The target was a DUF2795 domain-containing protein from Actinomycetaceae, possibly a single domain of it, with this sequence: MREIYEQLAKGLFPIADQVRDDGESGLEELEYLYKYDPAAAISSASDTLINHDVKLPDHLYELFKQVGQPGDYLDEDFADLEEIYLRQ

The starting design was an antibody Fv with these heavy-chain and light-chain sequences: VH: QVQLVQSGAEVKKPGASVKVSCKASGYTFLKHEIHWVRQAPGQGLEWMGRIVTVSGKTKYAPRLQDRVTMTRDTSTSTVYMELSSLRSEDTAVYYCARFTNRRRSKGDYWGQGTTVTVSS VL: DVVMTQSPLSLPVTLGQPASISCKSSQSLVNKYGRNRLNWFQQRPGQSPRRLIYEASRRASGVPDRFSGSGSGTDFTLKISRVEAEDVGVYYCMQSLELPLTFGQGTRLEIK

Co-folded model of the target and the binder:
Amino acid sequence: MREIYEQLAKGLFPIADQVRDDGESGLEELEYLYKYDPAAAISSASDTLINHDVKLPDHLYELFKQVGQPGDYLDEDFADLEEIYLRQ
Amino acid sequence: QVQLVQSGAEVKKPGASVKVSCKASGYTFLKHEIHWVRQAPGQGLEWMGRIVTVSGKTKYAPRLQDRVTMTRDTSTSTVYMELSSLRSEDTAVYYCARFTNRRRSKGDYWGQGTTVTVSS
Amino acid sequence: DVVMTQSPLSLPVTLGQPASISCKSSQSLVNKYGRNRLNWFQQRPGQSPRRLIYEASRRASGVPDRFSGSGSGTDFTLKISRVEAEDVGVYYCMQSLELPLTFGQGTRLEIK
């Protein structure tokens, strides 16, 4: 779980930082939040990708799938990211 | 459930300051930013600014930026909006809000509003 | 700043009849991903505002299907297919493309 979260953050946070608008969390804020609550930081970065319709790279999709199953904290995040990922 | 509960009504004299609190519950406070919107009697909505709760970084409406300060206390999940050098035209209801248009969230959460009356 | 202009500002309507509110922005609200960052809010008397529509045409959770939004770019419309008594209030458009966030002047909907 923690190792998967670390891999997700490493890949996901730079993408979120690149695509964000003003008022969405940047890399520094995401890394700071990760120290307090890794799942919340991943969710915040996911919000940014979802708001901008950004498709996950394949390897991040597979990692997120492992922690975004029904009943997981990130299940709704993954459902939204998966919808974008699977879109033509 | 997500709630934003604001402090009570205030009566102030011109030239004073007011500090309104907004306590968040039912969600991860540091994940979301908080916006402040005010509404003068019989008037429309005016965006005042927002605070990114994890960092404390703020952005203010240009009309207000020299008089408004937004802060947060992460230990109490509370944001504060302070407006200084009050004028009669600052008489309004002040709202805090968590804005989102993501599918997962599908709507905003608003505080109940705080009436601030500025009278001589 | 992006200027948002609503019309009409006052909208008396007969129960059961349709209502339509226009909102125009001073610049395109389409972001770099093709999304219209236009929102509609309802404020019932004595209540906090409530988001009805986001992304120009998507209904927020719990919003009745008699509310619909349309438009793109700079011209947007909110429609109520059959006005009910509970729809009395003020309606605002708001752009969320860039800061500062800006609202239209509001449209007061009343039952005549």

The site lay mostly on target helices and was strongly acidic. Target E29 sat near the G23 to S25 loop, target Y32, L33, Y36 and A40 offered a nonpolar patch, and target D47, D53, E76, D77 and D80 supplied negative charge around I50 and N51. In the starting design, CDR-H1 reached the nonpolar patch and target D47, CDR-H2 covered target E29, and CDR-H3 brought arginines to the acidic helices. CDR-L1 met the target around H52 and D53.

All structures and outcomes here were computed predictions, judged at the interface, and none was measured. Residues are numbered sequentially along each chain, not by an antibody scheme.

In trial 1, heavy-chain K57N lowered predicted affinity. The CDR-H2 lysine had rested against target E29 and formed a salt bridge with it. Asparagine is shorter and neutral, so losing that charge pair was a plausible cause, although the variant could not be placed reliably enough to inspect its contacts. The starting sequence remained the working design.

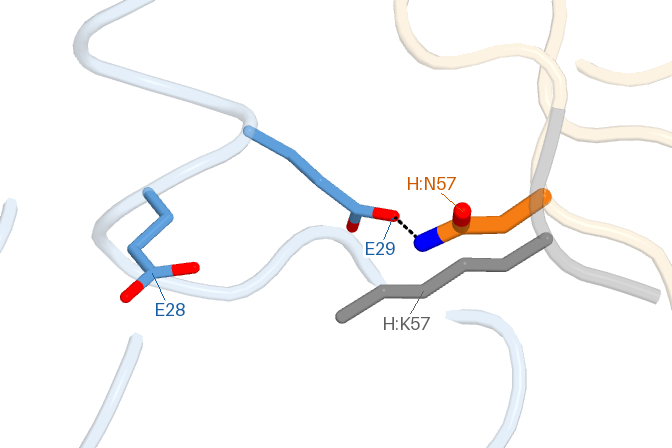
Heavy-chain K57N is shown beside target E28 and E29, with the old side chain in gray, the new one in orange and target residues in blue. Here and below, any dashes link polar atoms that lie close in one sampled model; the text goes by what most predictions agree on, which may be fewer bonds.

Trial 2 introduced heavy-chain R102Y, and predicted affinity stayed about level. In CDR-H3, the arginine had lain against target D47 and I50, with salt bridges to D47 and D77. Tyrosine cannot supply that charge, though its large ring and hydroxyl might have compensated through packing or hydrogen bonding. The modelled pose was too uncertain to show whether they did, and the mutation was not kept.

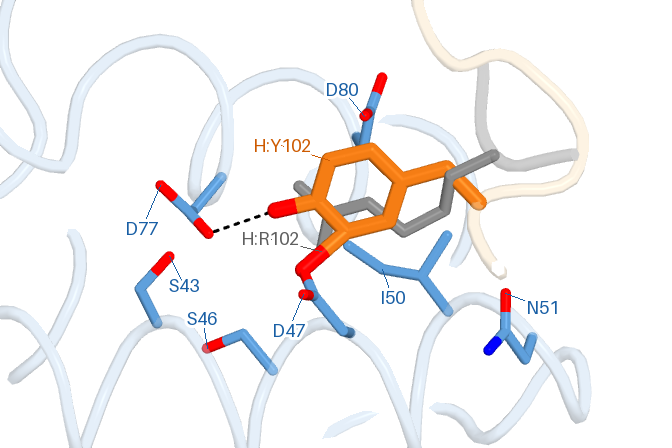
Heavy-chain R102Y is shown among target residues including D47, I50, N51, D77 and D80.

With heavy-chain V52K in trial 3, predicted affinity rose. The CDR-H2 valine had only grazed target G23 and S25. The longer lysine hydrogen-bonded to the backbone of target D22 and E24 and formed a salt bridge with E29, which apparently outweighed its closeness to the like charge of target R20.

The pose also shifted. Heavy-chain R103 gained a backbone hydrogen bond with target N51, and heavy-chain K106 gained a salt bridge with target E76, so some of the benefit may have arisen away from the mutation. V52K entered the working design.

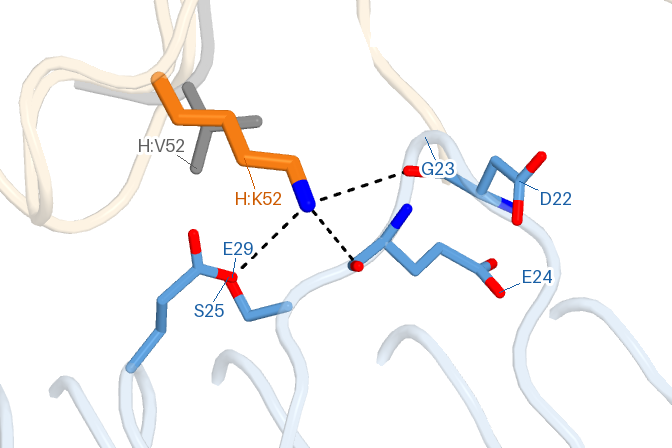
Heavy-chain V52K is shown with target D22, G23, E24, S25 and E29.

Trial 4 made heavy-chain K52D, and predicted affinity fell sharply. The mutation replaced a positive hydrogen-bond donor with a short, negative side chain. No dependable pose emerged, but aspartate would be expected to repel target E29 and could not donate to the loop's backbone carbonyls. The lysine stayed.

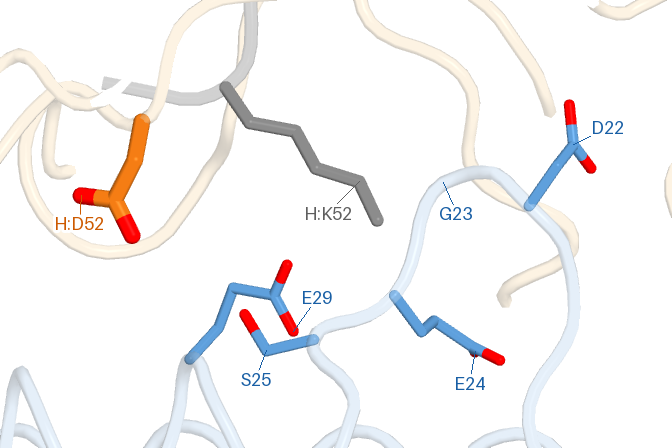
Heavy-chain K52D appears beside the target's D22 to S25 stretch and E29.

Heavy-chain K52Y, in trial 5, also brought a large fall in predicted affinity. The variant's placement was unresolved, leaving no new contacts to compare with those the lysine had made to the target loop and E29. Both aspartate and the large, neutral tyrosine had fared poorly, which suggested that this position favored a positive charge on a slender, flexible chain. The working design was unchanged.

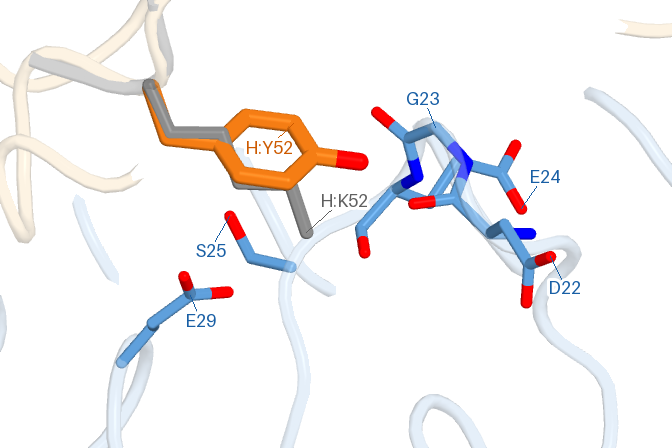
Heavy-chain K52Y is laid onto the earlier design's pose, with target D22 to S25 and E29 drawn.

In trial 6, heavy-chain R102V made predicted affinity fall. By then the arginine formed salt bridges with target D47, D77 and D80, packed against D47 and I50, and shared a backbone hydrogen bond with N51. Valine merely brushed target N51. Heavy-chain R103 also lost its backbone bond to that residue, while heavy-chain K52 picked one up with target G23.

Since tyrosine had been tolerated here, albeit in the starting design, lost reach and bulk may have mattered along with lost charge. The arginine was retained.

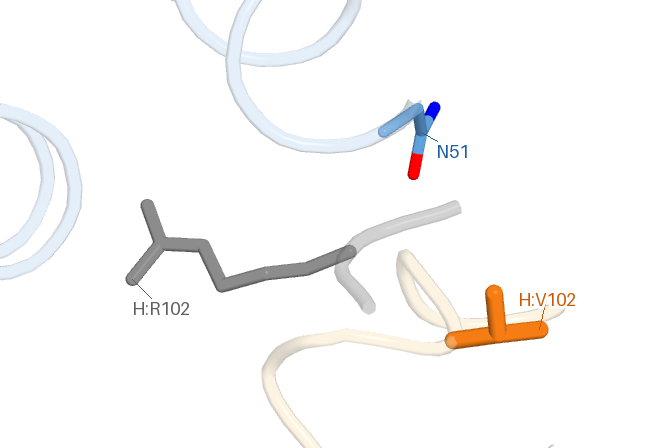
Heavy-chain R102V is shown near target N51, with the old binder laid onto the new pose.

Trial 7 tested heavy-chain K31Y, and predicted affinity fell steeply. This CDR-H1 lysine had fitted against target S43 and S44, hydrogen-bonded to S43 and paired with D47. Tyrosine removed the charge and may have been too broad for the space along the helix, although there was no trustworthy pose to confirm this. The mutation was dropped.

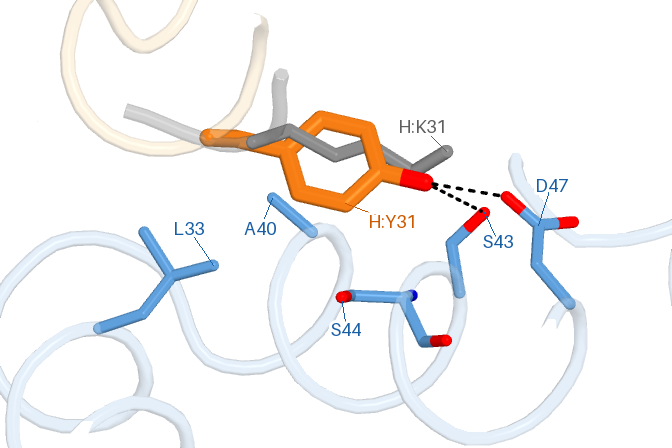
Heavy-chain K31Y is drawn with target L33, A40, S43, S44 and D47.

Trial 8 made heavy-chain E33D, and predicted affinity rose sharply. This shortened a CDR-H1 side chain by one methylene while preserving its charge, and both versions made only glancing contact with target G23. The differences appeared elsewhere. Heavy-chain T28 settled against target Y36, heavy-chain K52 gained a hydrogen bond to the backbone of target G23, and light-chain Y33 gained one to target H52. The salt bridge between heavy-chain K106 and target E76 was lost.

The residue's own contacts did not explain so large a gain, though the shorter acid may have let the surrounding loops seat better. The working design now carried heavy-chain V52K+E33D.

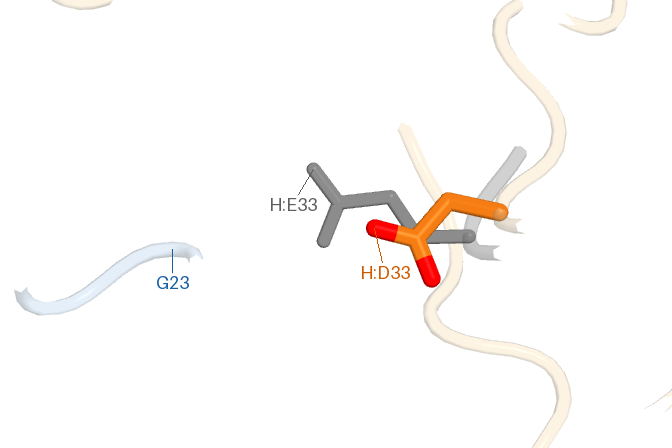
Heavy-chain E33D is shown next to target G23.

After heavy-chain I34L in trial 9, predicted affinity was essentially unchanged. Neither isoleucine nor leucine at this CDR-H1 position kept any consistent contact with the target. An exchange between similar hydrophobic residues probably mattered little there, even though heavy-chain R104 lost its packing against target D80. The working design kept isoleucine.

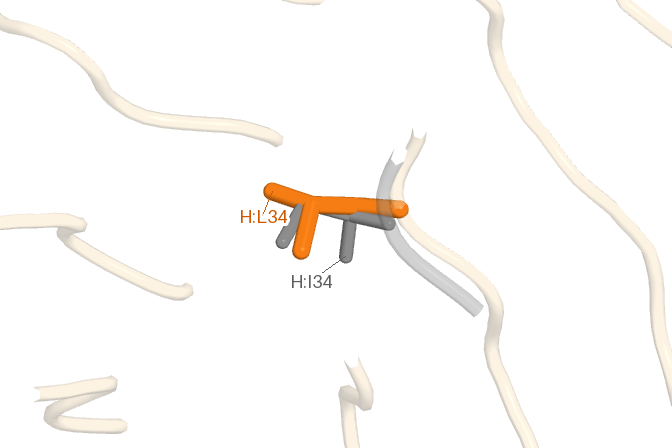
Heavy-chain I34L is shown with no target residue near enough to be drawn.

In trial 10, heavy-chain R104F raised predicted affinity. The CDR-H3 arginine had formed salt bridges with target D53 and E83 and leaned on D80, but it had also sat near the positive target R87. Phenylalanine made only light contact with target I50 and D80.

The new contacts alone did not account for the improvement. Relief of charge repulsion, or a smaller cost of shedding water, might have outweighed the lost salt bridges. The working design became heavy-chain V52K+E33D+R104F.

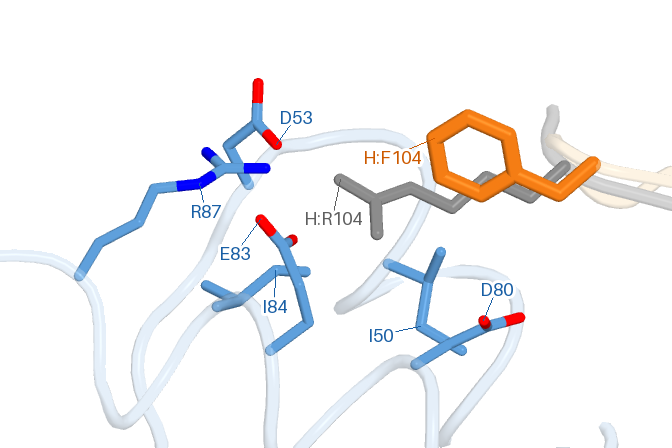
Heavy-chain R104F appears with target I50, D53, D80, E83, I84 and R87.

Trial 11 introduced heavy-chain R102D, and predicted affinity fell a long way. Arginine had bridged to target D47, D77 and D80, lain against I50 and hydrogen-bonded to the E76 backbone, whereas aspartate held no lasting contact. The pose moved, heavy-chain N101 and R103 lost their backbone hydrogen bonds with target N51, and heavy-chain S55 came away from target E29.

Repulsion from the acidic cluster was the likely reason, consistent with the neutral replacements having cost less in their own trials. The mutation was discarded.

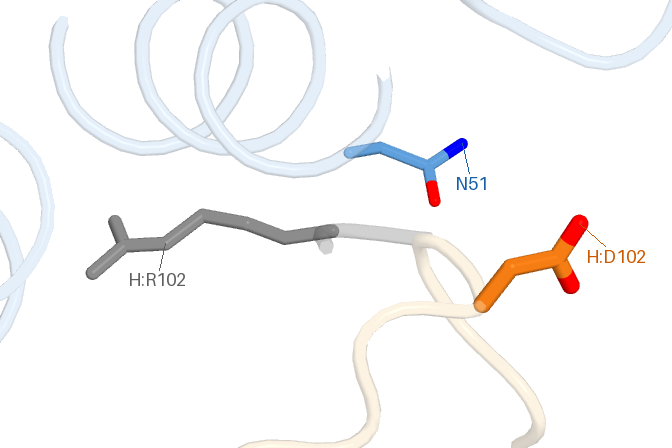
Heavy-chain R102D and target N51 are shown with the old binder superimposed on the new pose.

With heavy-chain L30Y in trial 12, predicted affinity fell heavily. The CDR-H1 leucine had nestled against target Y32, L33 and Y36. Tyrosine instead lay against target A40 and Y73, hydrogen-bonding to the latter in a shifted pose, and heavy-chain T28 lost its hold on target D37 and A40.

New contacts formed between heavy-chain K31 and target D77, heavy-chain R50 and target G23, and heavy-chain K57 and target E29, but they did not make up the loss. The nonpolar patch seemed to suit a compact aliphatic side chain better than a long aromatic one, and leucine stayed.

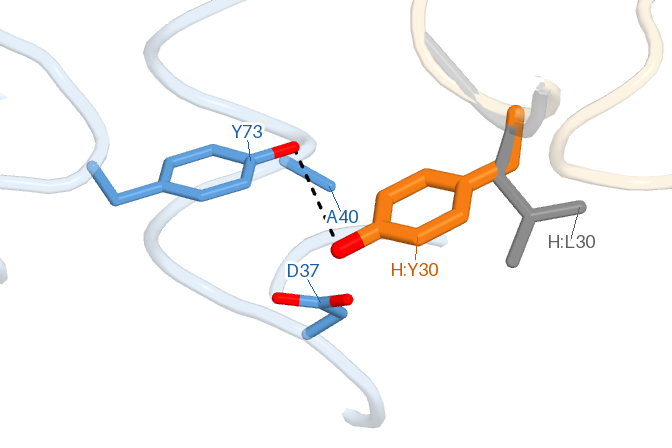
Heavy-chain L30Y is shown with target D37, A40 and Y73, the old binder overlaid on the new pose.

Heavy-chain N101T, in trial 13, produced a large fall in predicted affinity. The CDR-H3 asparagine had shared a backbone hydrogen bond with target N51, and threonine still hydrogen-bonded to that residue. However, heavy-chain R103 lost its backbone bond with target N51, heavy-chain R102 stopped packing against target D77, and light-chain Y33 lost its hydrogen bond to target H52. Light-chain R35 gained packing against target D53.

Threonine branches close to the backbone and may have altered the loop shape on which its neighbors depended. The working design kept asparagine.

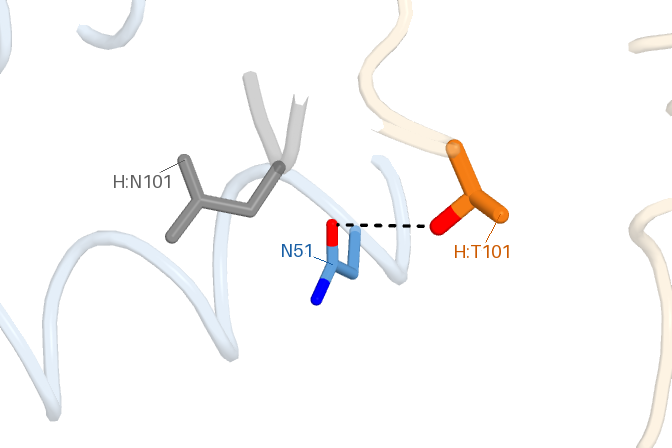
Heavy-chain N101T is drawn beside target N51, with the old binder placed on the new pose.

Trial 14 tested heavy-chain T28H, and predicted affinity fell far below that of the working design. The CDR-H1 threonine had touched target Y36, D37 and A40 and hydrogen-bonded to D37. Histidine preserved the interactions with D37 and A40 but not the packing against Y36, and the hydrogen bond from light-chain Y33 to target H52 disappeared. The ring may have fitted less snugly, though these modest changes only partly explained the size of the fall. Threonine was retained.

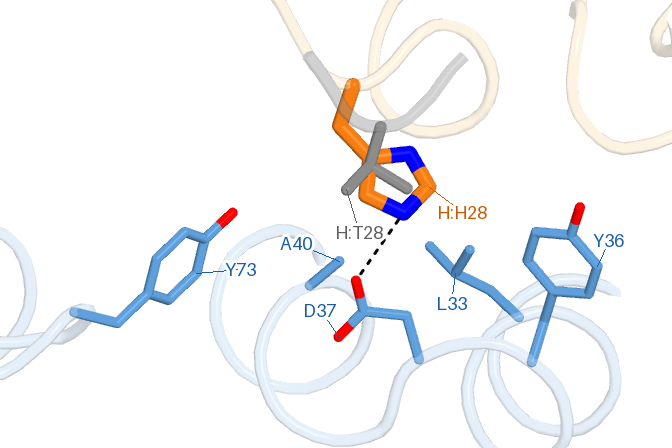
Heavy-chain T28H is shown among target L33, Y36, D37, A40 and Y73.

In trial 15, light-chain R35N lowered predicted affinity. The CDR-L1 arginine had formed a salt bridge with target D53 and a hydrogen bond to the N51 backbone, while the shorter, neutral asparagine scarcely reached D53. Light-chain Y33 also lost its hydrogen bond to target H52. Heavy-chain K31 gained a hydrogen bond to target S43, and heavy-chain F104 settled onto target D80 and I84, but these apparently did not replace the light-chain interactions. The mutation was not carried forward.

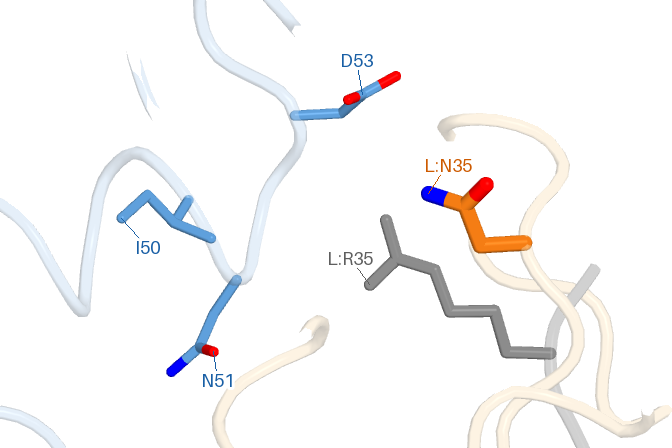
Light-chain R35N is shown with target I50, N51 and D53.

The best design overall was heavy-chain V52K+E33D+R104F, with a confidently modelled interface and a predicted affinity far above the start. Its sequences were: VH: QVQLVQSGAEVKKPGASVKVSCKASGYTFLKHDIHWVRQAPGQGLEWMGRIKTVSGKTKYAPRLQDRVTMTRDTSTSTVYMELSSLRSEDTAVYYCARFTNRRFSKGDYWGQGTTVTVSS VL: DVVMTQSPLSLPVTLGQPASISCKSSQSLVNKYGRNRLNWFQQRPGQSPRRLIYEASRRASGVPDRFSGSGSGTDFTLKISRVEAEDVGVYYCMQSLELPLTFGQGTRLEIK

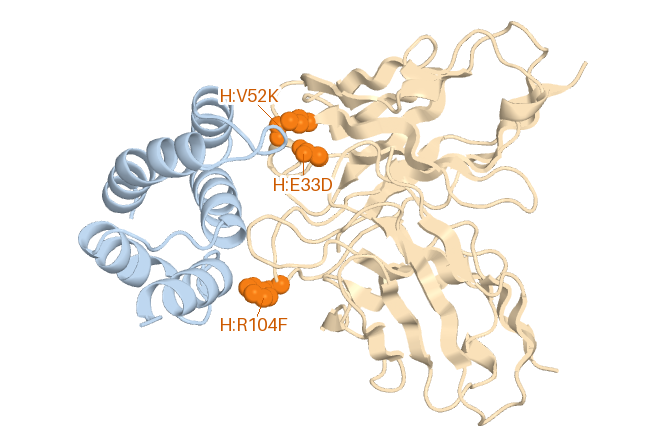
The whole final complex is shown with the target in pale blue, the binder in pale orange and the side chains of heavy-chain V52K+E33D+R104F as orange spheres.

Taken together, the predictions favored long, positive side chains at particular places on this acidic target: heavy-chain K31 at target D47, heavy-chain R102 among target D47, D77 and D80, and light-chain R35 at target D53. Lysine was also preferred at heavy-chain positions 57 and 52. In the final model, heavy-chain K52 hydrogen-bonded to target G23 and S25, while heavy-chain V54 and S55 covered target E29. Positive charge was not favored everywhere, since phenylalanine did better than arginine at heavy-chain position 104, near target R87.

Elsewhere the predictions favored modest size and close fit: heavy-chain T28 and L30 against the target helix bearing Y32, L33 and Y36, the shorter acid at heavy-chain position 33, and heavy-chain N101 in a loop making backbone hydrogen bonds with target N51. They weighed against acids at heavy-chain positions 52 and 102, the rings tried at heavy-chain positions 28, 30, 31 and 52, threonine at heavy-chain position 101, and short, neutral replacements for the favored lysines and arginines.